Designing a minibinder for a Micrococcaceae helix-turn-helix regulator

How can two helices grip a surface that mixes oily patches with charged side chains? That is the problem posed by this helix-turn-helix transcriptional regulator from Micrococcaceae. Its leucines and loop prolines offer nonpolar surface to cover, while nearby polar groups need partners if they are to give up their water.

The target sequence is: MRLKNRDLLRAMVIVQEDVDTARKTGRPIPASKTPQRALADRAGVTGGFINHLTSGRRKSCEPRTAERISEALQIPLDVLFDSDETHGRSKKVSPKK

The starting binder, 63 residues long, is: SRIEAIRRELRELRREYYALYRLLNAGGVSMTTRISAILRNYRVGQRMNELFEALEEEEEAAQ

Structure prediction before any mutation:
């Protein structure tokens, strides 16, 4: 499945910018944000994998991983990921006719 | 002045940032509202970071 809203993912996951900003300004990290390690554990991937999604180095993941990320963030799967387009690359079946 | 304009916008953004922070912590909003608030809070934070950098540049130029 392809990540279709990287900004939303970055808005929901703690990135280094958030830590630096909180230290610099005293601004709290929003409670809605999840630590990268916690999300990675719930999705069954490494922390580096989550960092690659938030940075844009990785643009897709397996469907089960996308489901687990979406469940962990309490966001509908199709808000974060393109399910049909990602599956369609290797399993596309045309329902013509 | 530019410095005063930047500081005023930062104050407005901080108010919005904390309002969104409280909304998201409290919960009890629709999924659509939650997603919009998350994205807006993210963009407010990005704008504040840009303004902090601009303020540093303006303060250095004024030395």
């Amino acid at each position: 499945m392809r990540l279709k809203n990287r900004d939303l993912l970055r808005a929901m996951v703690i990135v280094q910018e958030d830590v630096d900003t909180a230290r610099k300004t005293g601004r709290p990290i929003p409670a809605s944000k999840t630590p990268q390690r916690a999300l990675a554990d719930r999705a069954g991937v490494t922390g580096g994998f989550i960092n690659h999604l938030t940075s844009g180095r990785r643009k897709s993941c397996e469907p089960r991983t996308a489901e687990r990320i979406s469940e962990a963030l309490q966001i509908p799967l199709d808000v974060l990921f393109d399910s049909d387009e990602t599956h369609g690359r290797s399993k596309k079946v045309s329902p013509k006719k | 002045s530019r410095i005063e304009a930047i500081r005023r916008e930062l104050r407005e953004l901080r108010r919005e940032y904390y309002a969104l922070y409280r909304l998201l912590n409290a919960g009890g909003v629709s999924m659509t509202t939650r997603i919009s608030a998350i994205l807006r809070n993210y963009r407010v934070g990005q704008r504040m970071n840009e303004l902090f950098e601009a303020l540093e540049e303006e303060e250095e130029a004024a030395q």

All structures here are computed, so every effect on binding is a prediction rather than a measurement.

The binder's first helix lays Tyr17, Tyr18 and Tyr21 against the target loop running from Arg27 to Pro30. Its second helix reaches from the target's Pro76, across Leu8 and Ala11, to Lys24. Each candidate makes replacements in the working design, the best binder so far.

What happens with N25S+L39F+Y42E? The candidate is far less likely to bind, by the model, and has no reliable placement. Binder Asn25 only grazes target Ala31, but Leu39 covers the target's Asp7 and Leu8, and Tyr42 lies against its Asp7, Arg10 and Ala11, hydrogen bonding to Arg10. Glutamate would put negative charge beside Asp7, a plausible problem, though the replacements cannot be separated.

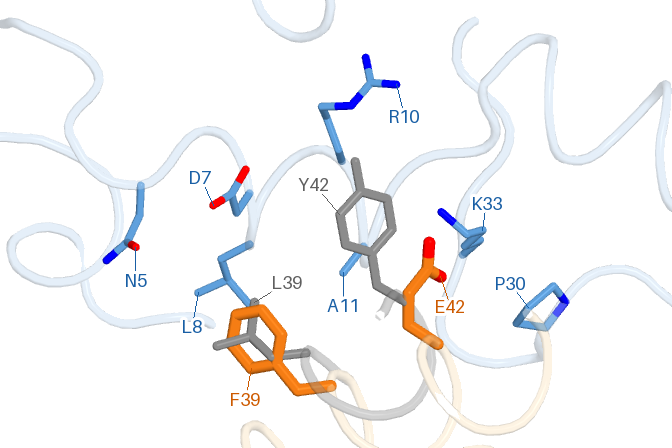
Y42E and L39F near target Asp7, Leu8, Arg10 and Ala11, with old side chains gray, new ones orange and target residues blue. Here and below, any dashes link polar atoms that lie close in one sampled model; some don't hold up in repeat predictions, and the text doesn't count them.

How does F52E+E60A fare, toward the end of the second helix? The modelled interface improves, and this becomes the working design. Binder position 52 trades packing against target Thr25 for a salt bridge with target Arg27. Position 60 has no lasting contact either way, though alanine generally suits a helix. Either replacement could be responsible.

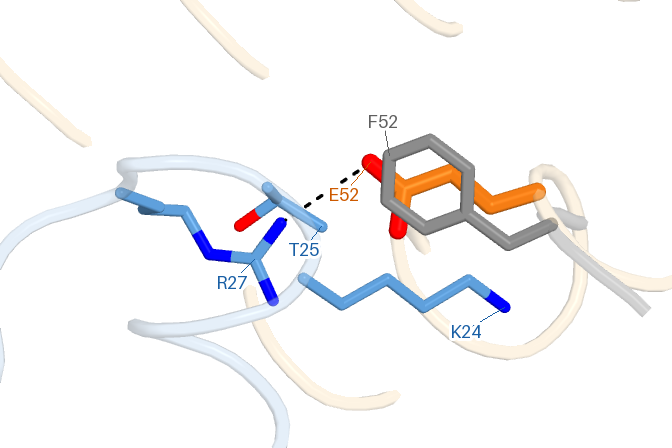
F52E beside target Lys24, Thr25 and Arg27.

What does Y42M do on its own? It underperforms badly in silico. Methionine still touches the target's Asp7 and Ala11 but loses both the packing and the hydrogen bond with Arg10. Nonpolar bulk alone seems a poor substitute for tyrosine's flat ring and hydroxyl.

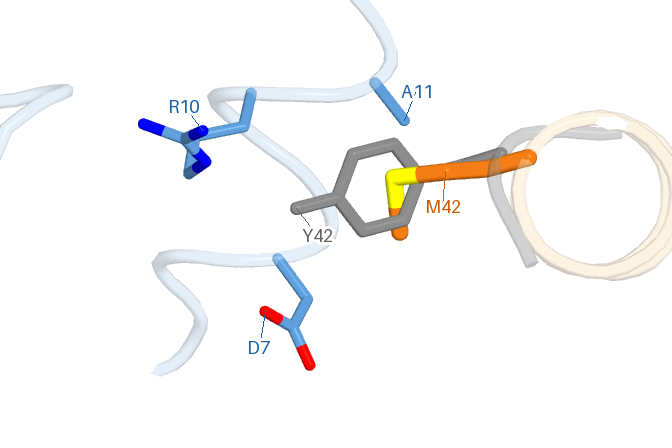
Y42M with target Asp7, Arg10 and Ala11.

And if E52G removes a side chain altogether? The prediction is about the same, and the working design keeps Glu52. Glycine gives up the salt bridge to target Arg27, which suggests that the bridge adds little and may not explain the earlier gain.

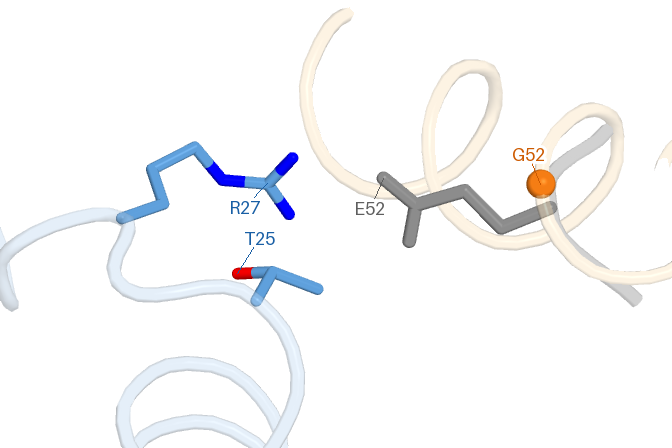
E52G near target Thr25 and Arg27.

What comes of the two acids in Y42E+M48D? The calculation strongly disfavors them and finds no convincing complex. The binder loses the ring against target Arg10 and the methionine against target Arg27. An acid beside each arginine sounds attractive, but charge apparently cannot replace the fit of at least one original side chain.

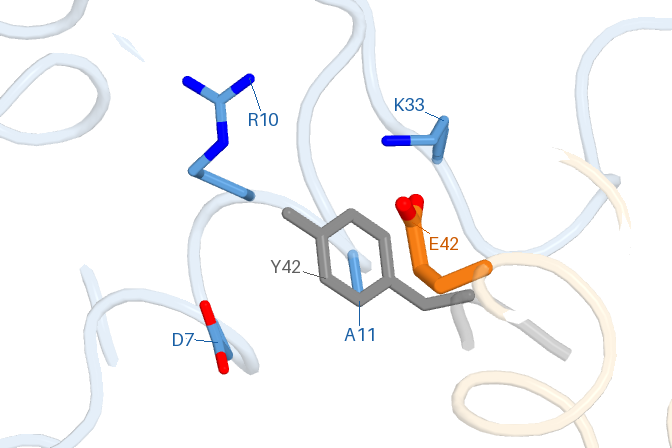
Y42E laid onto the earlier pose, near target Asp7, Arg10 and Ala11.

Where does N25I+I38L+E52P lead? This is expected to be a much weaker binder. Binder Ile25 makes no steady contact, and Leu38 keeps the target's Leu8 and Met12 but loses Ala11. Target Arg27 loses its salt bridge and its hydrogen bond from binder Asn49. Proline, lacking a backbone NH, may distort the second helix; the missing bridge is an unlikely cause, since glycine is tolerated there.

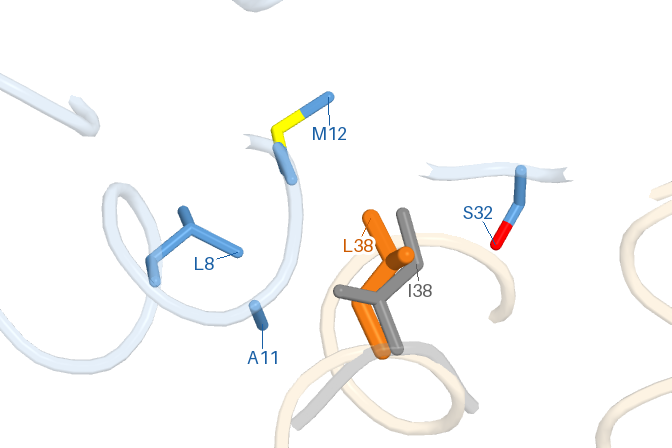
I38L among target Leu8, Ala11, Met12 and Ser32.

What about a positive charge, with Y42K? The modelled interface deteriorates sharply. Lysine forms a salt bridge with target Asp7 and touches Ala11, yet no longer engages Arg10. As with methionine, the likely cost is losing tyrosine's hold on that arginine.

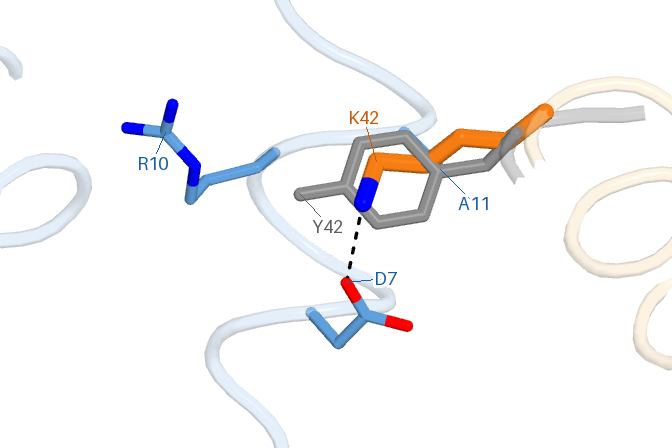
Y42K beside target Asp7, Arg10 and Ala11.

How does M31Y play out at the start of the second helix? The candidate is less likely to bind, by the model. Tyrosine rests on target Pro76 just as methionine does, but binder Ile35 loses touch with target Val79. The stiffer ring may disturb the packing one turn away.

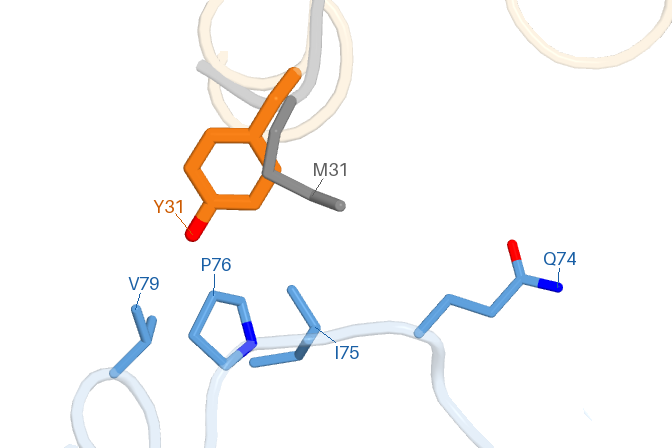
M31Y with target Gln74, Ile75, Pro76 and Val79.

What follows from M31W+L39E+N41L? It underperforms severely in silico, with no dependable pose. Tryptophan brings more bulk toward target Pro76, glutamate puts an acid where leucine meets target Asp7 and Leu8, and binder position 41 previously just brushes target Pro30. Crowding and charge repulsion are both plausible, but neither is isolated.

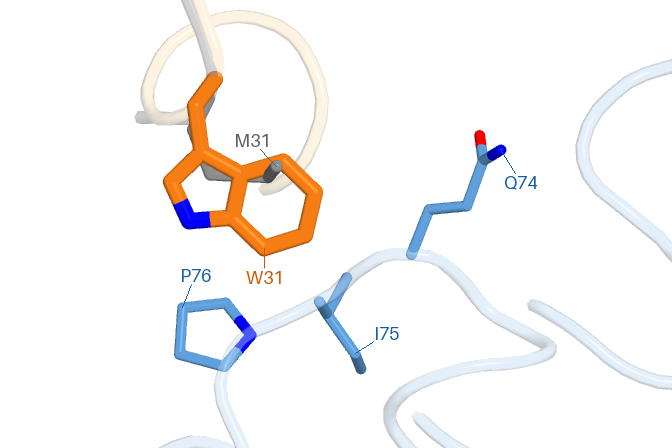
M31W overlaid on the earlier pose, beside target Gln74, Ile75 and Pro76.

How is L24H+I38N+Y42E received? The calculation heavily disfavors it and cannot place it with confidence. Binder Leu24 only skims target Ser32, whereas Ile38 sits against target Ala11 and Met12. Asparagine makes that spot polar, but losing Tyr42, already costly alone, could be explanation enough.

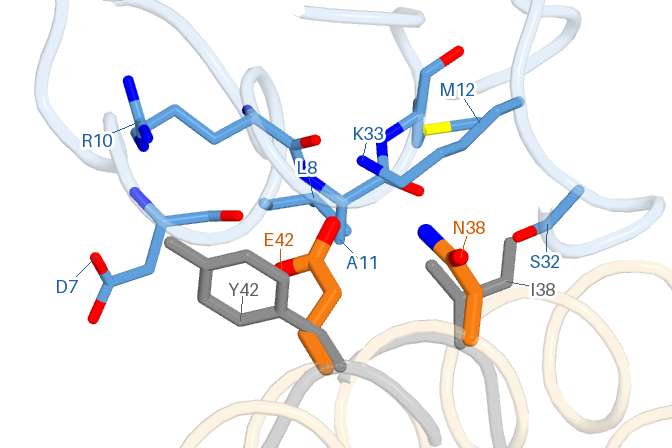
Y42E and I38N on the earlier pose, with target Asp7, Arg10, Ala11 and Met12.

What does Y17W bring to the first helix? It outperforms the working design in silico and is carried forward. Where the tyrosine at this stage contacts only target Arg27, tryptophan spans Arg27, Pro28 and Pro30. Its broader ring probably suits this loop because both proline rings and arginine side chains lie well against aromatic faces.

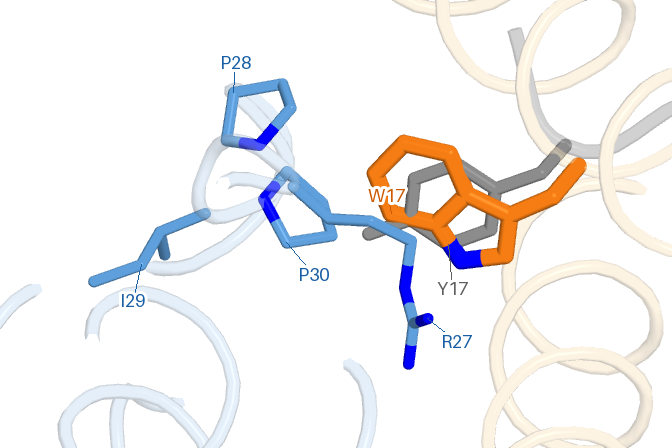
Y17W against the target loop from Arg27 to Pro30.

What is the effect of R34V? Binding becomes far less likely, by the model, and no trustworthy arrangement emerges. Arg34, on the binder's second helix, hydrogen bonds to the backbone of target Leu73 and Gln74. Valine has neither the reach nor the donor groups, so this end of the helix presumably loses an anchor.

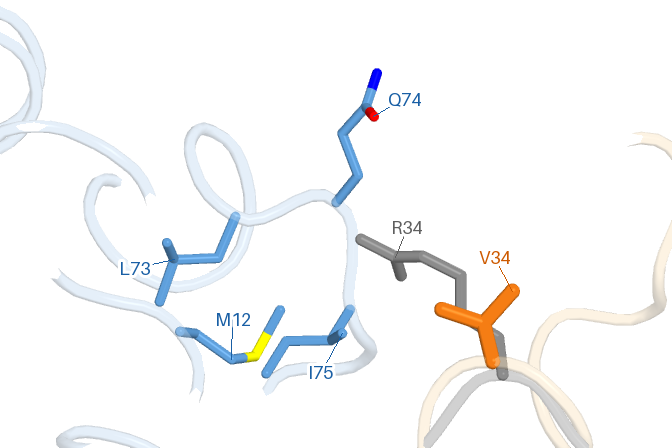
R34V superimposed on the earlier pose, near target Leu73, Gln74 and Ile75.

What do we get from Y21V+I38M+E52F? The result is expected to be a stronger binder and becomes the working design. Binder Val21 keeps target Pro30 but releases Pro28. Met38 keeps the target's Met12 and Ser32, which isoleucine touches by this stage, but releases Ala11. The restored Phe52 exchanges the salt bridge for packing against target Lys24 and Thr25, and binder Asn49 gains a hydrogen bond to target Glu17. The credit belongs to the combination.

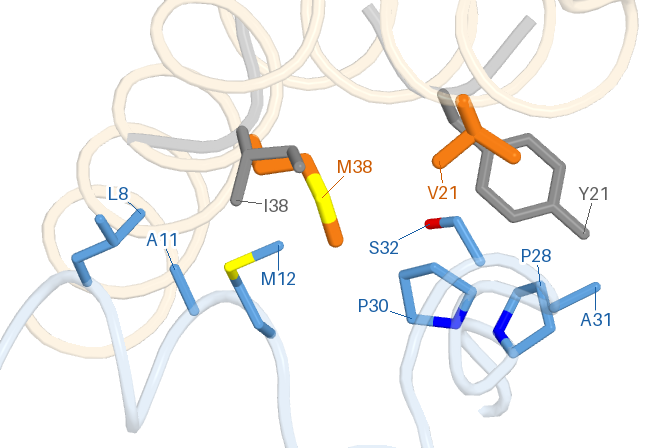
I38M and Y21V with target Ala11, Met12, Pro28, Pro30 and Ser32.

How does L24Y+I35Q+Y42S compare? The modelled interface deteriorates greatly, leaving no credible pose. Binder Ile35 normally nestles among the target's Leu8, Ile75 and Val79, an unwelcoming place for glutamine's amide. Serine keeps a hydroxyl at position 42 but lacks tyrosine's ring and reach, and position 24 gains bulk near target Ser32. Any of these may contribute.

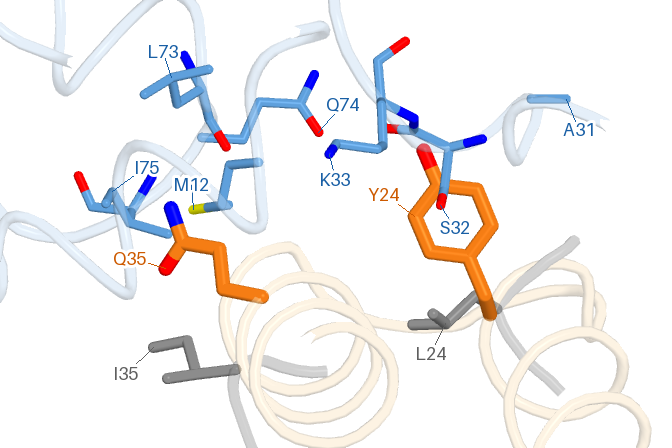
I35Q and L24Y placed on the earlier pose, near target Met12, Ser32 and Ile75.

And W17K+I35V+N49I? It is strongly disfavored by the calculation, which leaves its placement uncertain. Lysine puts positive charge where tryptophan covers target Arg27, and valine shortens the side chain facing target Leu8, Ile75 and Val79. Isoleucine cannot reproduce binder Asn49's hydrogen bonds to target Glu17, Thr21 and Arg27. With several regions altered together, their shares remain unknown.

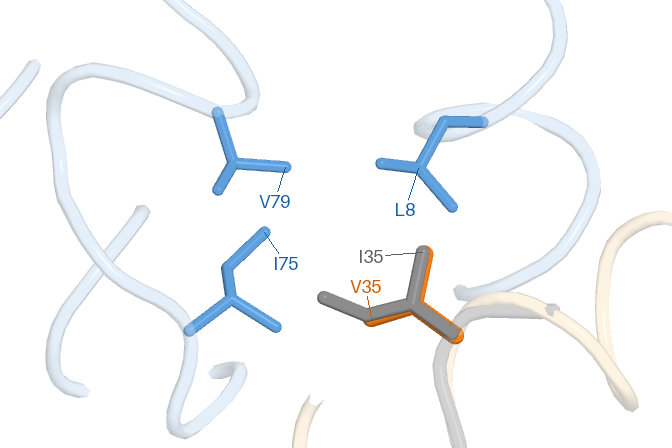
I35V set onto the earlier pose, among target Leu8, Ile75 and Val79.

Where does Y18F+M38S+F52I land? It comes out roughly level in silico, so the working design stays. Binder Phe18 still covers target Pro28, suggesting that the hydroxyl is dispensable. Ser38 only grazes target Ala11 and Met12, Ile52 only brushes target Lys24, Thr25 and Arg27, and binder Ile35 loses target Val79. The contacts do not explain why this thinner packing costs so little.

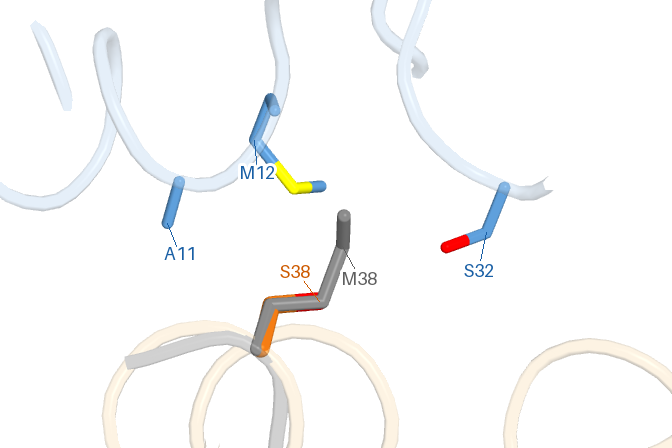
M38S beside target Ala11, Met12 and Ser32.

What happens under L24Q+I35M? A much weaker binder is expected, with no well-defined complex. Binder position 24 hardly meets target Ser32, so suspicion falls on position 35, where flexible methionine may fit target Leu8, Ile75 and Val79 less well than branched isoleucine. An effect of glutamine on the binder's own fold cannot be excluded.

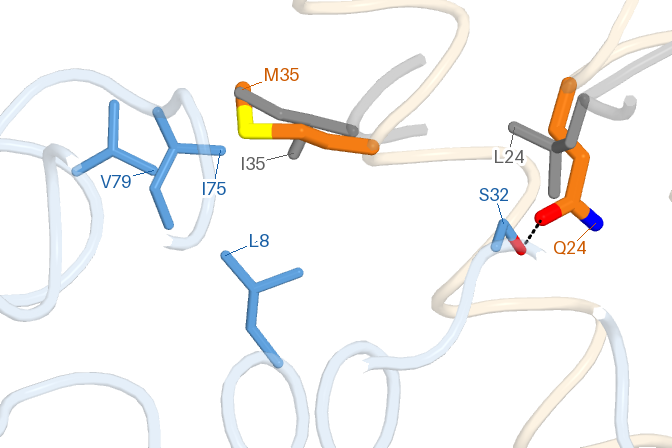
I35M and L24Q with target Leu8, Ser32, Ile75 and Val79.

How does V21K+M31L turn out? It underperforms by a wide margin in silico. Binder Leu31 retains target Pro76, but Lys21 leaves target Pro30. The binder's Trp17 and Tyr18 both lose target Pro28, with Tyr18 moving onto target Arg27. That arginine also loses binder Met48 and now lies near the like charge of binder Arg14. This pattern suggests that lysine unsettles the loop interface, though it is not tested alone.

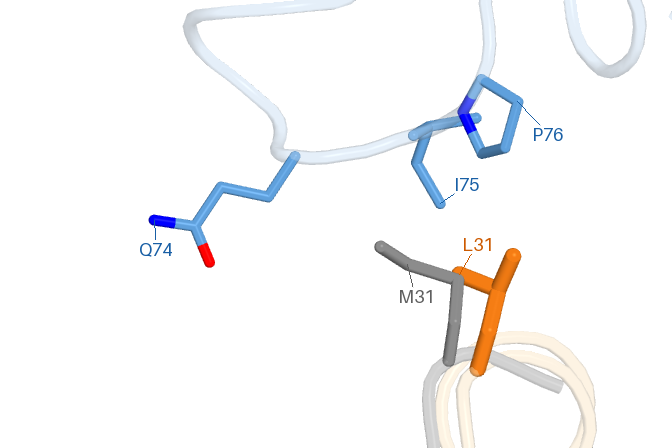
M31L next to target Gln74, Ile75 and Pro76.

The best design overall is the one produced by Y21V+I38M+E52F. It differs from the start by Y17W+Y21V+I38M+E60A, since position 52 has returned to phenylalanine. By the model, it is far more likely to bind than the starting design, and its interface is confidently predicted.

Its sequence is: SRIEAIRRELRELRREWYALVRLLNAGGVSMTTRISAMLRNYRVGQRMNELFEALEEEEAAAQ

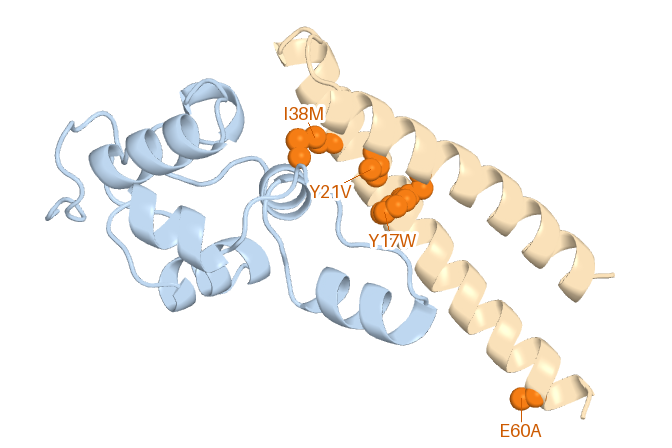
The whole final complex, with the target pale blue, the binder pale orange and the side chains that differ from the start as orange spheres.

So what does this target want from a binder? On the clearest evidence, single replacements, the predictions favor tyrosine at 42 to pack and hydrogen bond with target Arg10, arginine at 34 to reach the backbone of target Leu73 and Gln74, and tryptophan at 17 across the target's Arg27, Pro28 and Pro30. They also prefer methionine to tyrosine at 31, against target Pro76.

With less certainty, they favor the binder's Ile35 and Leu39 around target Leu8, an aromatic ring at 18 and an uncharged packing residue at 21 against the loop prolines, Met48 along target Arg27, and Asn49 for hydrogen bonding. The binder's Arg43 and Glu56 form salt bridges with target Asp7 and Lys24, though their worth is untested. Binder positions 38 and 52 appear more forgiving.

The predictions argue against giving up Tyr42 or Arg34 and, more tentatively, against reshaping Ile35, putting proline in the second helix, or trading close packing at the heart of the interface for a charge, even when an opposite charge lies nearby.